A phenylalanine in the middle of a β-strand marks this binding site on a MAM domain-containing protein from Onchocercidae. A 73-residue minibinder lays its own second strand alongside, extending the target's sheet.

Target: MEEEKYEERRATLSFSYWRSNNISKLDVCIAQQNAFICTYTAPDIVGNELRWIKQKITLSNNLLTPFKIVFRARNIHTPSDIVAVDEIEYSNYPPKAFSSSVCFI

Starting binder: MVIRFRLRVIIQLIDEDDDDVPLVVEIENSFDEEADAEEFAKRVELLTKANIKASGLPYRVEVDYDIEEEEED

A model of the two together, with the target as the first chain:
Amino acid sequence: MEEEKYEERRATLSFSYWRSNNISKLDVCIAQQNAFICTYTAPDIVGNELRWIKQKITLSNNLLTPFKIVFRARNIHTPSDIVAVDEIEYSNYPPKAFSSSVCFI
Amino acid sequence: MVIRFRLRVIIQLIDEDDDDVPLVVEIENSFDEEADAEEFAKRVELLTKANIKASGLPYRVEVDYDIEEEEED
Repeated sequence: MEEEKYEERRATLSFSYWRSNNISKLDVCIAQQNAFICTYTAPDIVGNELRWIKQKITLSNNLLTPFKIVFRARNIHTPSDIVAVDEIEYSNYPPKAFSSSVCFI
Repeated sequence: MVIRFRLRVIIQLIDEDDDDVPLVVEIENSFDEEADAEEFAKRVELLTKANIKASGLPYRVEVDYDIEEEEED
């Protein structure tokens, strides 16, 4: 088993999200000067279960250049079209963690 | 033929004391009237800045938006 450098570990992003319907979409994307790449799209809700979903994703190694983490809500047409995101934690490389809360209406 | 207005609101949360990865929130929405899109963007800016201030989080909030016409059948 080869020992790998900690600097080769990928950053992780943890968050909770809630969506009121399948019309409204949630993407998680990385924005850089010349690139915008969405690495996660919340899957459609199955059945009638509306609950907070906890998600953890691994971010690309291309994060060595300046970048931004983007939470994108799409198709918000009426006040009943809700995408909420909370409990945002980012663990970067080298390991550094922070927490924040953001709600959408 | 229907003309609608696509709004993108870009909210950057900037920590001046720490150059960690900036957190961005982006909202995309469509409206029948350009004025409604502008009102939505201004409301988002006001509420976001108030919420960050009330939470005590050390972020400076920058909000930008763009509006583009789109044709919808």

That residue is the target's Phe71. Binder Val21 and Leu23 pack against target Ile69 and nearby aromatic rings, while Val25 and Ile27 reach target Phe104. All structures and binding effects here are computed by a model, not measured.

Each variant is compared with the parent, the best design so far. Swaps are always in the binder, and every residue named from 65 upward belongs to the target.

## Variant 1

With L13A, P22L and V24A, predicted binding weakens. No reliable pose emerges, so only the old contacts offer clues. Pro22 and Val24 rest against target Lys68, with Val24 also covering Val70, while Leu13 only grazes Val102. Alanine at 24 may leave too little side chain for packing, though the swaps cannot be separated.

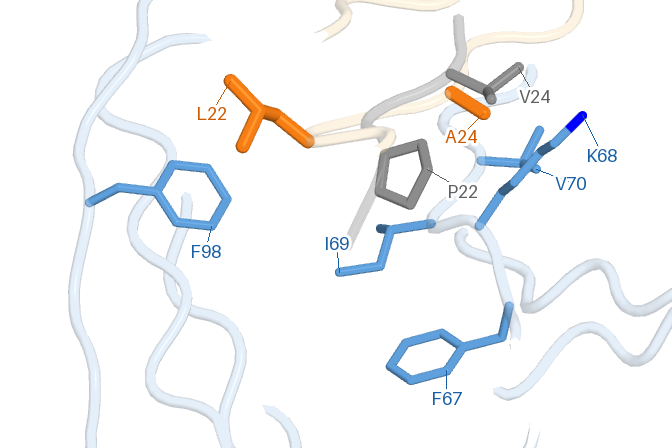
V24A and P22L overlaid on the parent's pose near target Lys68 and Val70, with old side chains gray, new ones orange and target residues blue. Each close-up shows one of several predicted models, with close polar atoms joined by dashes; the description keeps to bonds found in a majority of the models.

## Variant 2

Binding with V25I and S30T is predicted to improve. The contacts do not explain why: Val25 packs against target Val102 and Phe104, whereas Ile25 only brushes Phe71, and Thr30 skims His77 as serine did. Binder Asn29 does gain packing on Asn75. Both new residues are β-branched, which may steady the strand. This variant becomes the parent.

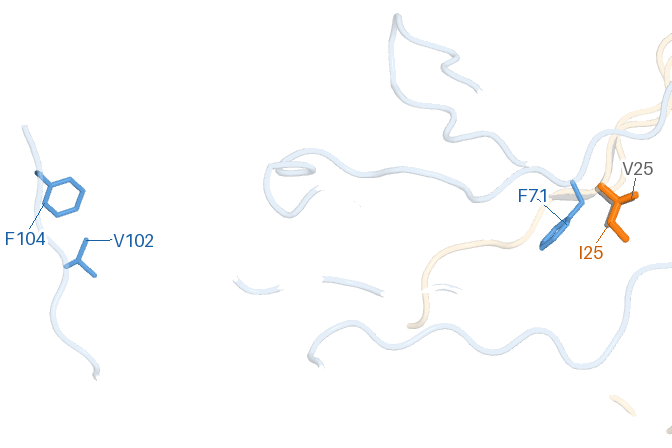
V25I beside target Phe71, Val102 and Phe104.

## Variant 3

V9Q, N29R and L57R yield a binder expected to grip less firmly, with no dependable pose. Val9 and Leu57 have no lasting target contact in the parent. Asn29, however, packs against target Asn75 and Ile76 and hydrogen-bonds to the Ile76 backbone, a close fit that the longer arginine may not reproduce.

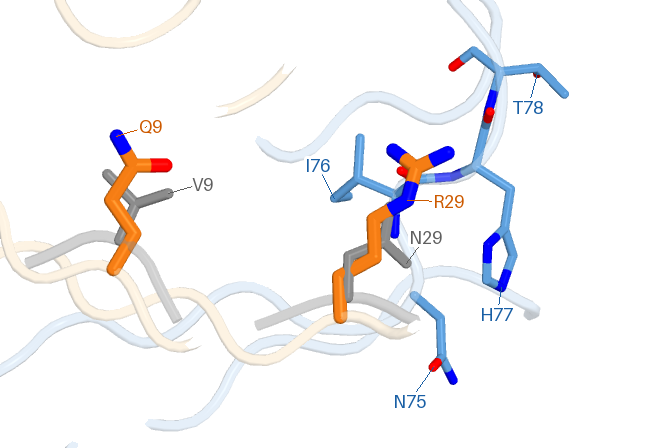
N29R and V9Q overlaid on the parent's pose, with target Asn75, Ile76 and His77.

## Variant 4

Combining V21I, N29R and L46I lowers predicted affinity, and the pose is again uncertain. Val21 nestles among target Phe67, Lys68, Ile69 and Tyr90, where an extra carbon could crowd it. Helix residue Leu46 has no steady contact. Since Asn29 is also replaced, crowding remains conjecture.

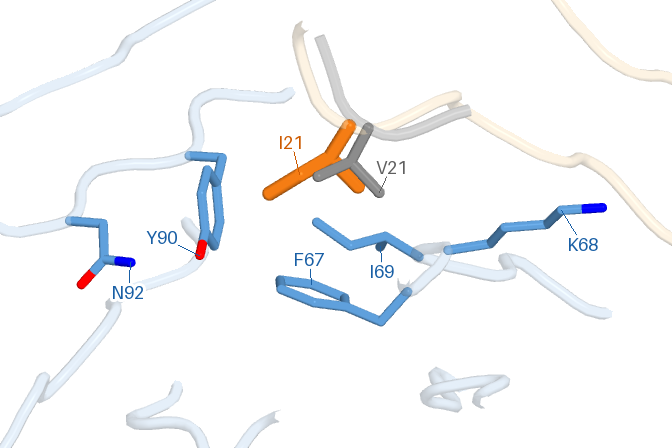
V21I among target Phe67, Lys68, Ile69 and Tyr90.

## Variant 5

In the N29R, L57R variant, the modelled interaction is weakened and no convincing pose appears. This is variant 3 without V9Q, so the arginine pair is enough to do harm in this parent. Losing Asn29's fit against target Ile76 is a plausible cause.

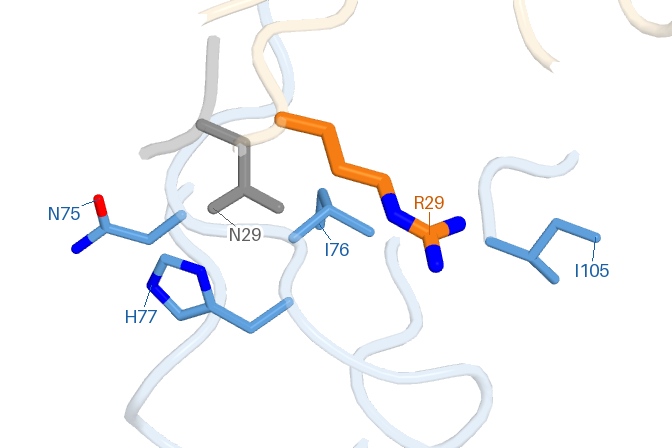
N29R near target Asn75, Ile76, His77 and Ile105.

## Variant 6

For V21T with N29Q, predicted binding strength falls sharply, leaving no trustworthy pose. Threonine keeps valine's shape but brings a hydroxyl to the oily patch around target Phe67 and Ile69. Glutamine keeps asparagine's amide but moves it a carbon farther out, perhaps past the Ile76 backbone. Either could be costly.

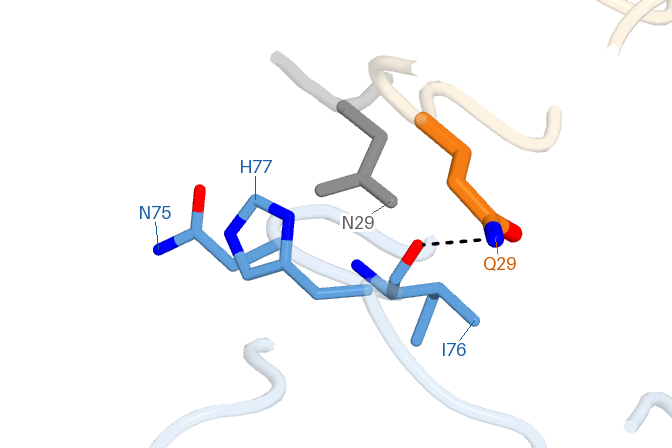
N29Q beside target Asn75, Ile76 and His77.

## Variant 7

Binding with V21T, L23I and E28N is predicted to worsen greatly, and the complex cannot be placed reliably. In the parent, Leu23 packs against target Ile69 and Phe71, and Glu28 pairs its backbone with Ala73 and Asn75. A second steep fall involving Thr21 suggests, without proving, that this position needs a nonpolar side chain.

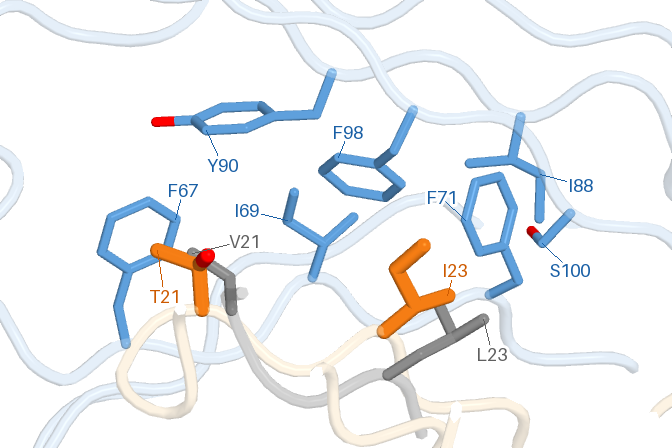
L23I and V21T near target Phe67, Ile69, Phe71 and Tyr90.

## Variant 8

P22T, N29R and L57R yield a binder predicted to grip far more firmly. Only P22T distinguishes it from variant 5, so that swap makes the difference in this setting. Proline has no backbone NH to donate. Thr22 has one, and it adds a backbone hydrogen bond to target Phe67 while keeping the pairing with Ile69, which probably helps secure this end of the strand.

The pose also shifts. Arg29 now packs on target Ile76 and Ile105 and bonds to the Ile105 backbone, while Arg57 grazes Phe98 and Ser99. Binder Asp20 pairs with Phe67 and rests on Thr65, and Arg4 bonds to the His77 backbone. Glu28 gives up its bond to Asn75, and Phe40 leaves Ile76. All three swaps pass into the new parent.

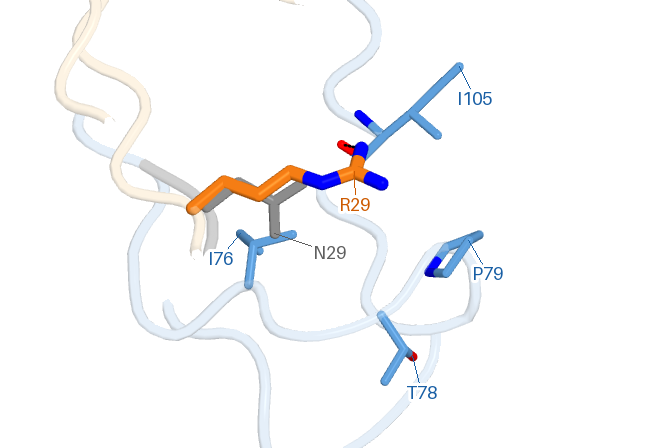
N29R, with the old binder overlaid on the new pose, near target Ile76 and Ile105.

## Variant 9

With T22E, E28G and I52A, computed affinity drops steeply. Glu22 keeps the backbone pairing and adds packing on target Lys68, but binder Gln12 loses its hydrogen bond to that lysine. Gly28 also stays paired, yet has no side chain to lie against Arg74, and its flexibility may loosen the strand. Helix position 52 has no steady target contact before or after.

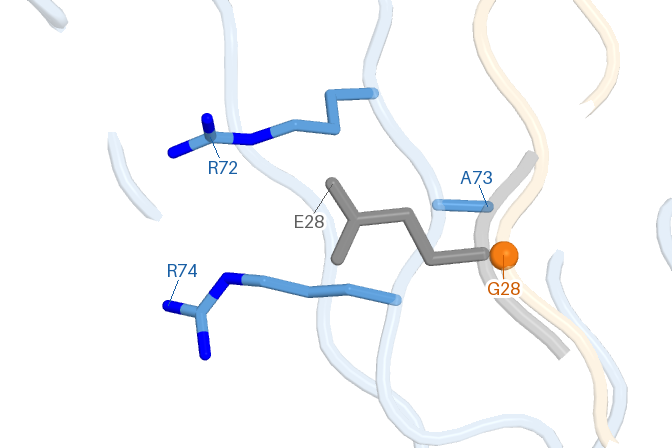
E28G beside target Arg72, Ala73 and Arg74.

## Variant 10

In the V24I, R57Y variant, the predicted interaction is weakened. Ile24 retains valine's contacts with target Lys68 and Val70, while Tyr57 only skims Ser99, no longer reaching Phe98. Gln12 again loses its bond to Lys68, possibly because the bulkier residue at 24 disturbs the lysine.

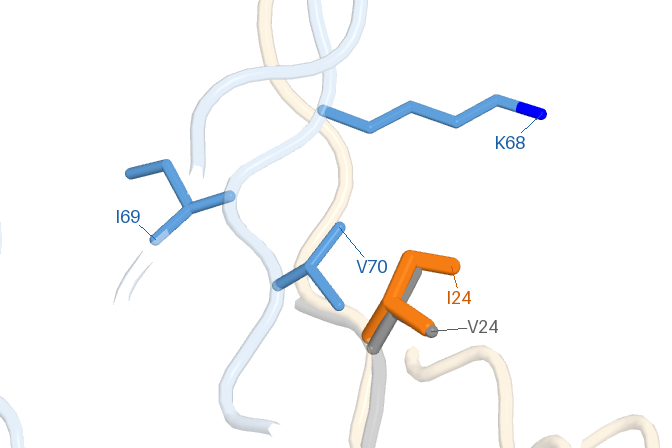
V24I against target Lys68, Ile69 and Val70.

## Variant 11

For R29H, T30H and R57N, predicted binding strength stays about level. His29 exchanges arginine's contacts with target Ile105 for a bond to the Ile76 backbone and packing on His77. His30 replaces threonine's hydrogen bond to His77 with packing on Asn75 and His77, and Asn57 grazes Ser99 and Ser100. These loops seem to accept alternative polar partners, and neither arginine appears indispensable. The parent is retained.

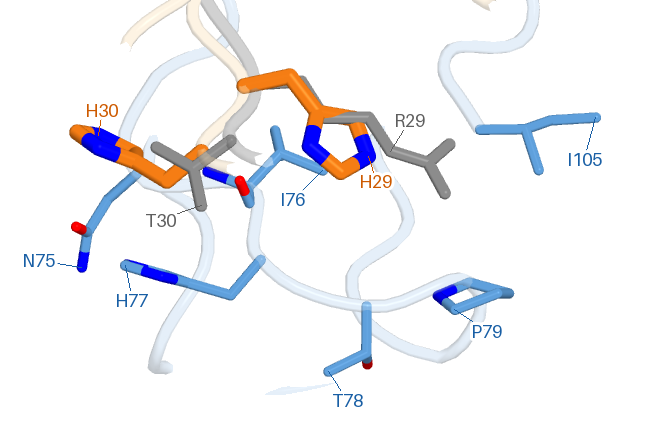
R29H and T30H near target Asn75, Ile76, His77 and Ile105.

## Variant 12

Binding with Q12Y and V24L is predicted to worsen markedly. Tyr12 merely brushes target Lys68, where glutamine made a hydrogen bond, and binder Arg4 loses its hold on the His77 backbone. Leu24 keeps valine's contacts, although leucine favors strands less. The lost polar links may account for part of the decline.

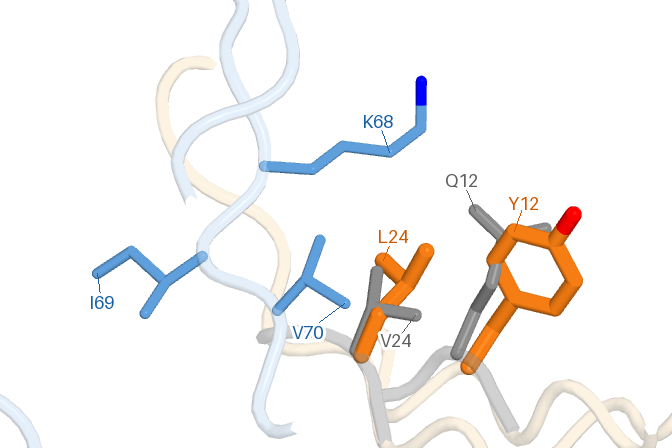
V24L and Q12Y around target Lys68 and Val70.

## Variant 13

V24S and E28M yield a binder expected to grip much less firmly. Ser24 still touches target Val70 but no longer packs on Lys68. Met28 lies against Arg72 and Arg74, yet removes a negative charge that probably suits these arginines. Binder Arg57 gains a bond to the Ser99 backbone, while Arg4 loses its bond to His77.

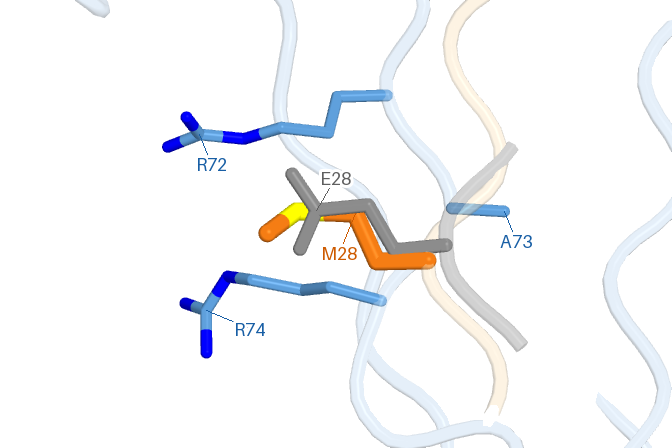
E28M beside target Arg72, Ala73 and Arg74.

## Variant 14

With L23R, E26D and I27Y, modelled affinity falls a long way and no credible pose remains. In the parent, Leu23 sits against target Phe71, Ile88 and Phe98, a hydrophobic cluster likely to resist a charge. Aspartate shortens the side chain that lay along Arg72, and tyrosine enlarges the one packed on Phe104. Any of these could contribute.

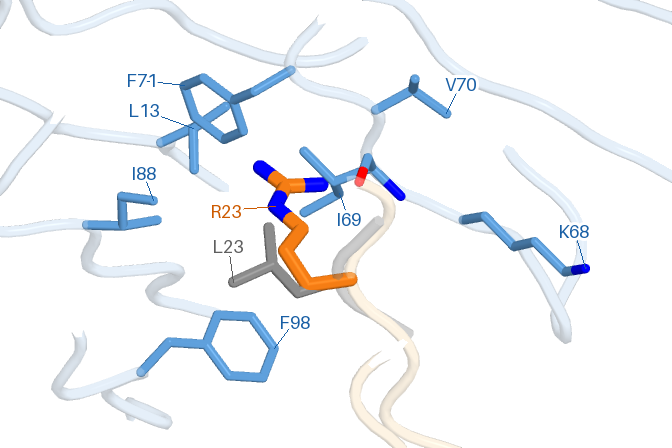
L23R overlaid on the parent's pose near target Phe71, Ile88 and Phe98.

## Variant 15

In the L13F, N51R variant, the predicted interaction is strengthened. Neither old residue has a steady target contact. Now Phe13 brushes target Val102, and Arg51 reaches from the helix to graze Ser101 and Cys103. Binder Ile25 also gains packing on Phe71. Such light touches explain little alone, but may help seat the hydrophobic core of the interface. This variant becomes the parent.

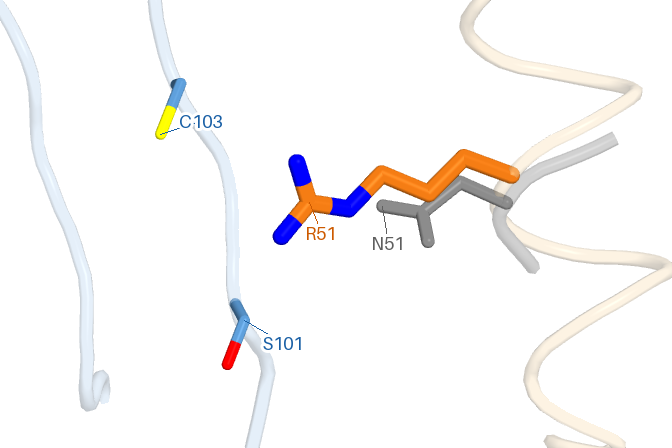
N51R near target Ser101 and Cys103.

## Variant 16

For I25D with T30N, predicted binding strength declines. Ile25 packs against target Phe71, Val102 and Phe104, all of which Asp25 hardly reaches. Asn30 preserves threonine's hydrogen bonds to Ile76 and His77 and adds packing on His77. A carboxylate facing nonpolar side chains is therefore the likelier cause.

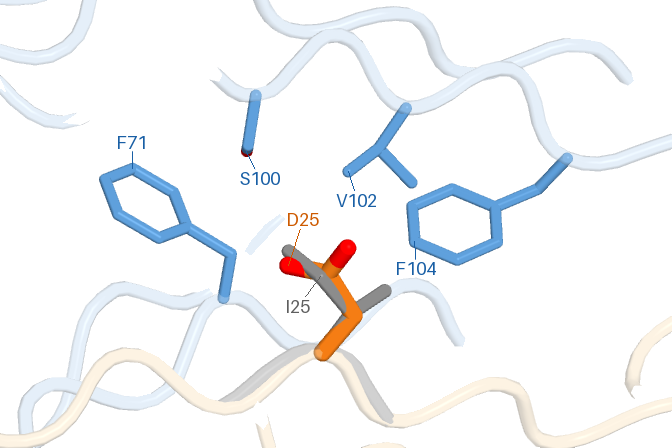
I25D among target Phe71, Val102 and Phe104.

## The resulting design

Variant 15 is the best overall, carrying L13F, P22T, V25I, N29R, S30T, N51R and L57R. Its interface is modelled with confidence, and its predicted binding is far stronger than the starting binder's.

Final binder: MVIRFRLRVIIQFIDEDDDDVTLVIEIERTFDEEADAEEFAKRVELLTKARIKASGRPYRVEVDYDIEEEEED

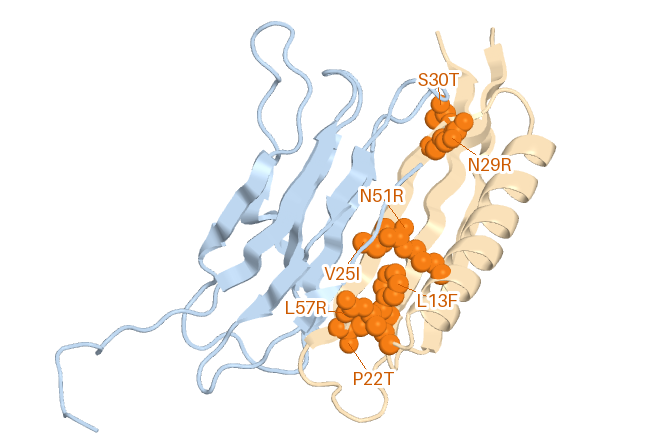
The final complex, with the target pale blue, the binder pale orange and side chains that differ from the start as orange spheres.

## What the target wants

The predictions favor a binder strand that pairs with the target's backbone from Phe67 to Ile76, through binder positions 20, 22, 24, 26, 28 and 30. Threonine in place of proline at 22 has the clearest support, since most other swaps are only seen in combination.

One face of that strand is best kept hydrophobic: Val21 against target Phe67, Ile69 and Tyr90, Leu23 against Phe71, Ile88 and Phe98, and Ile25 and Ile27 against Phe104. On the other face, the predictions favor valine at 24, over target Lys68 and Val70, and glutamates at 26 and 28, beside Arg72 and Arg74. Around the edges, binder Gln12 bonds to Lys68, Arg4 to His77, and Asp18 forms a salt bridge with Lys96. Positions 29, 30 and 57 allow some polar variety once Thr22 is present.

The models argue against proline at 22, polar or charged residues at 21, 23 and 25, resizing Val24, and removing the acidic side chain at 28.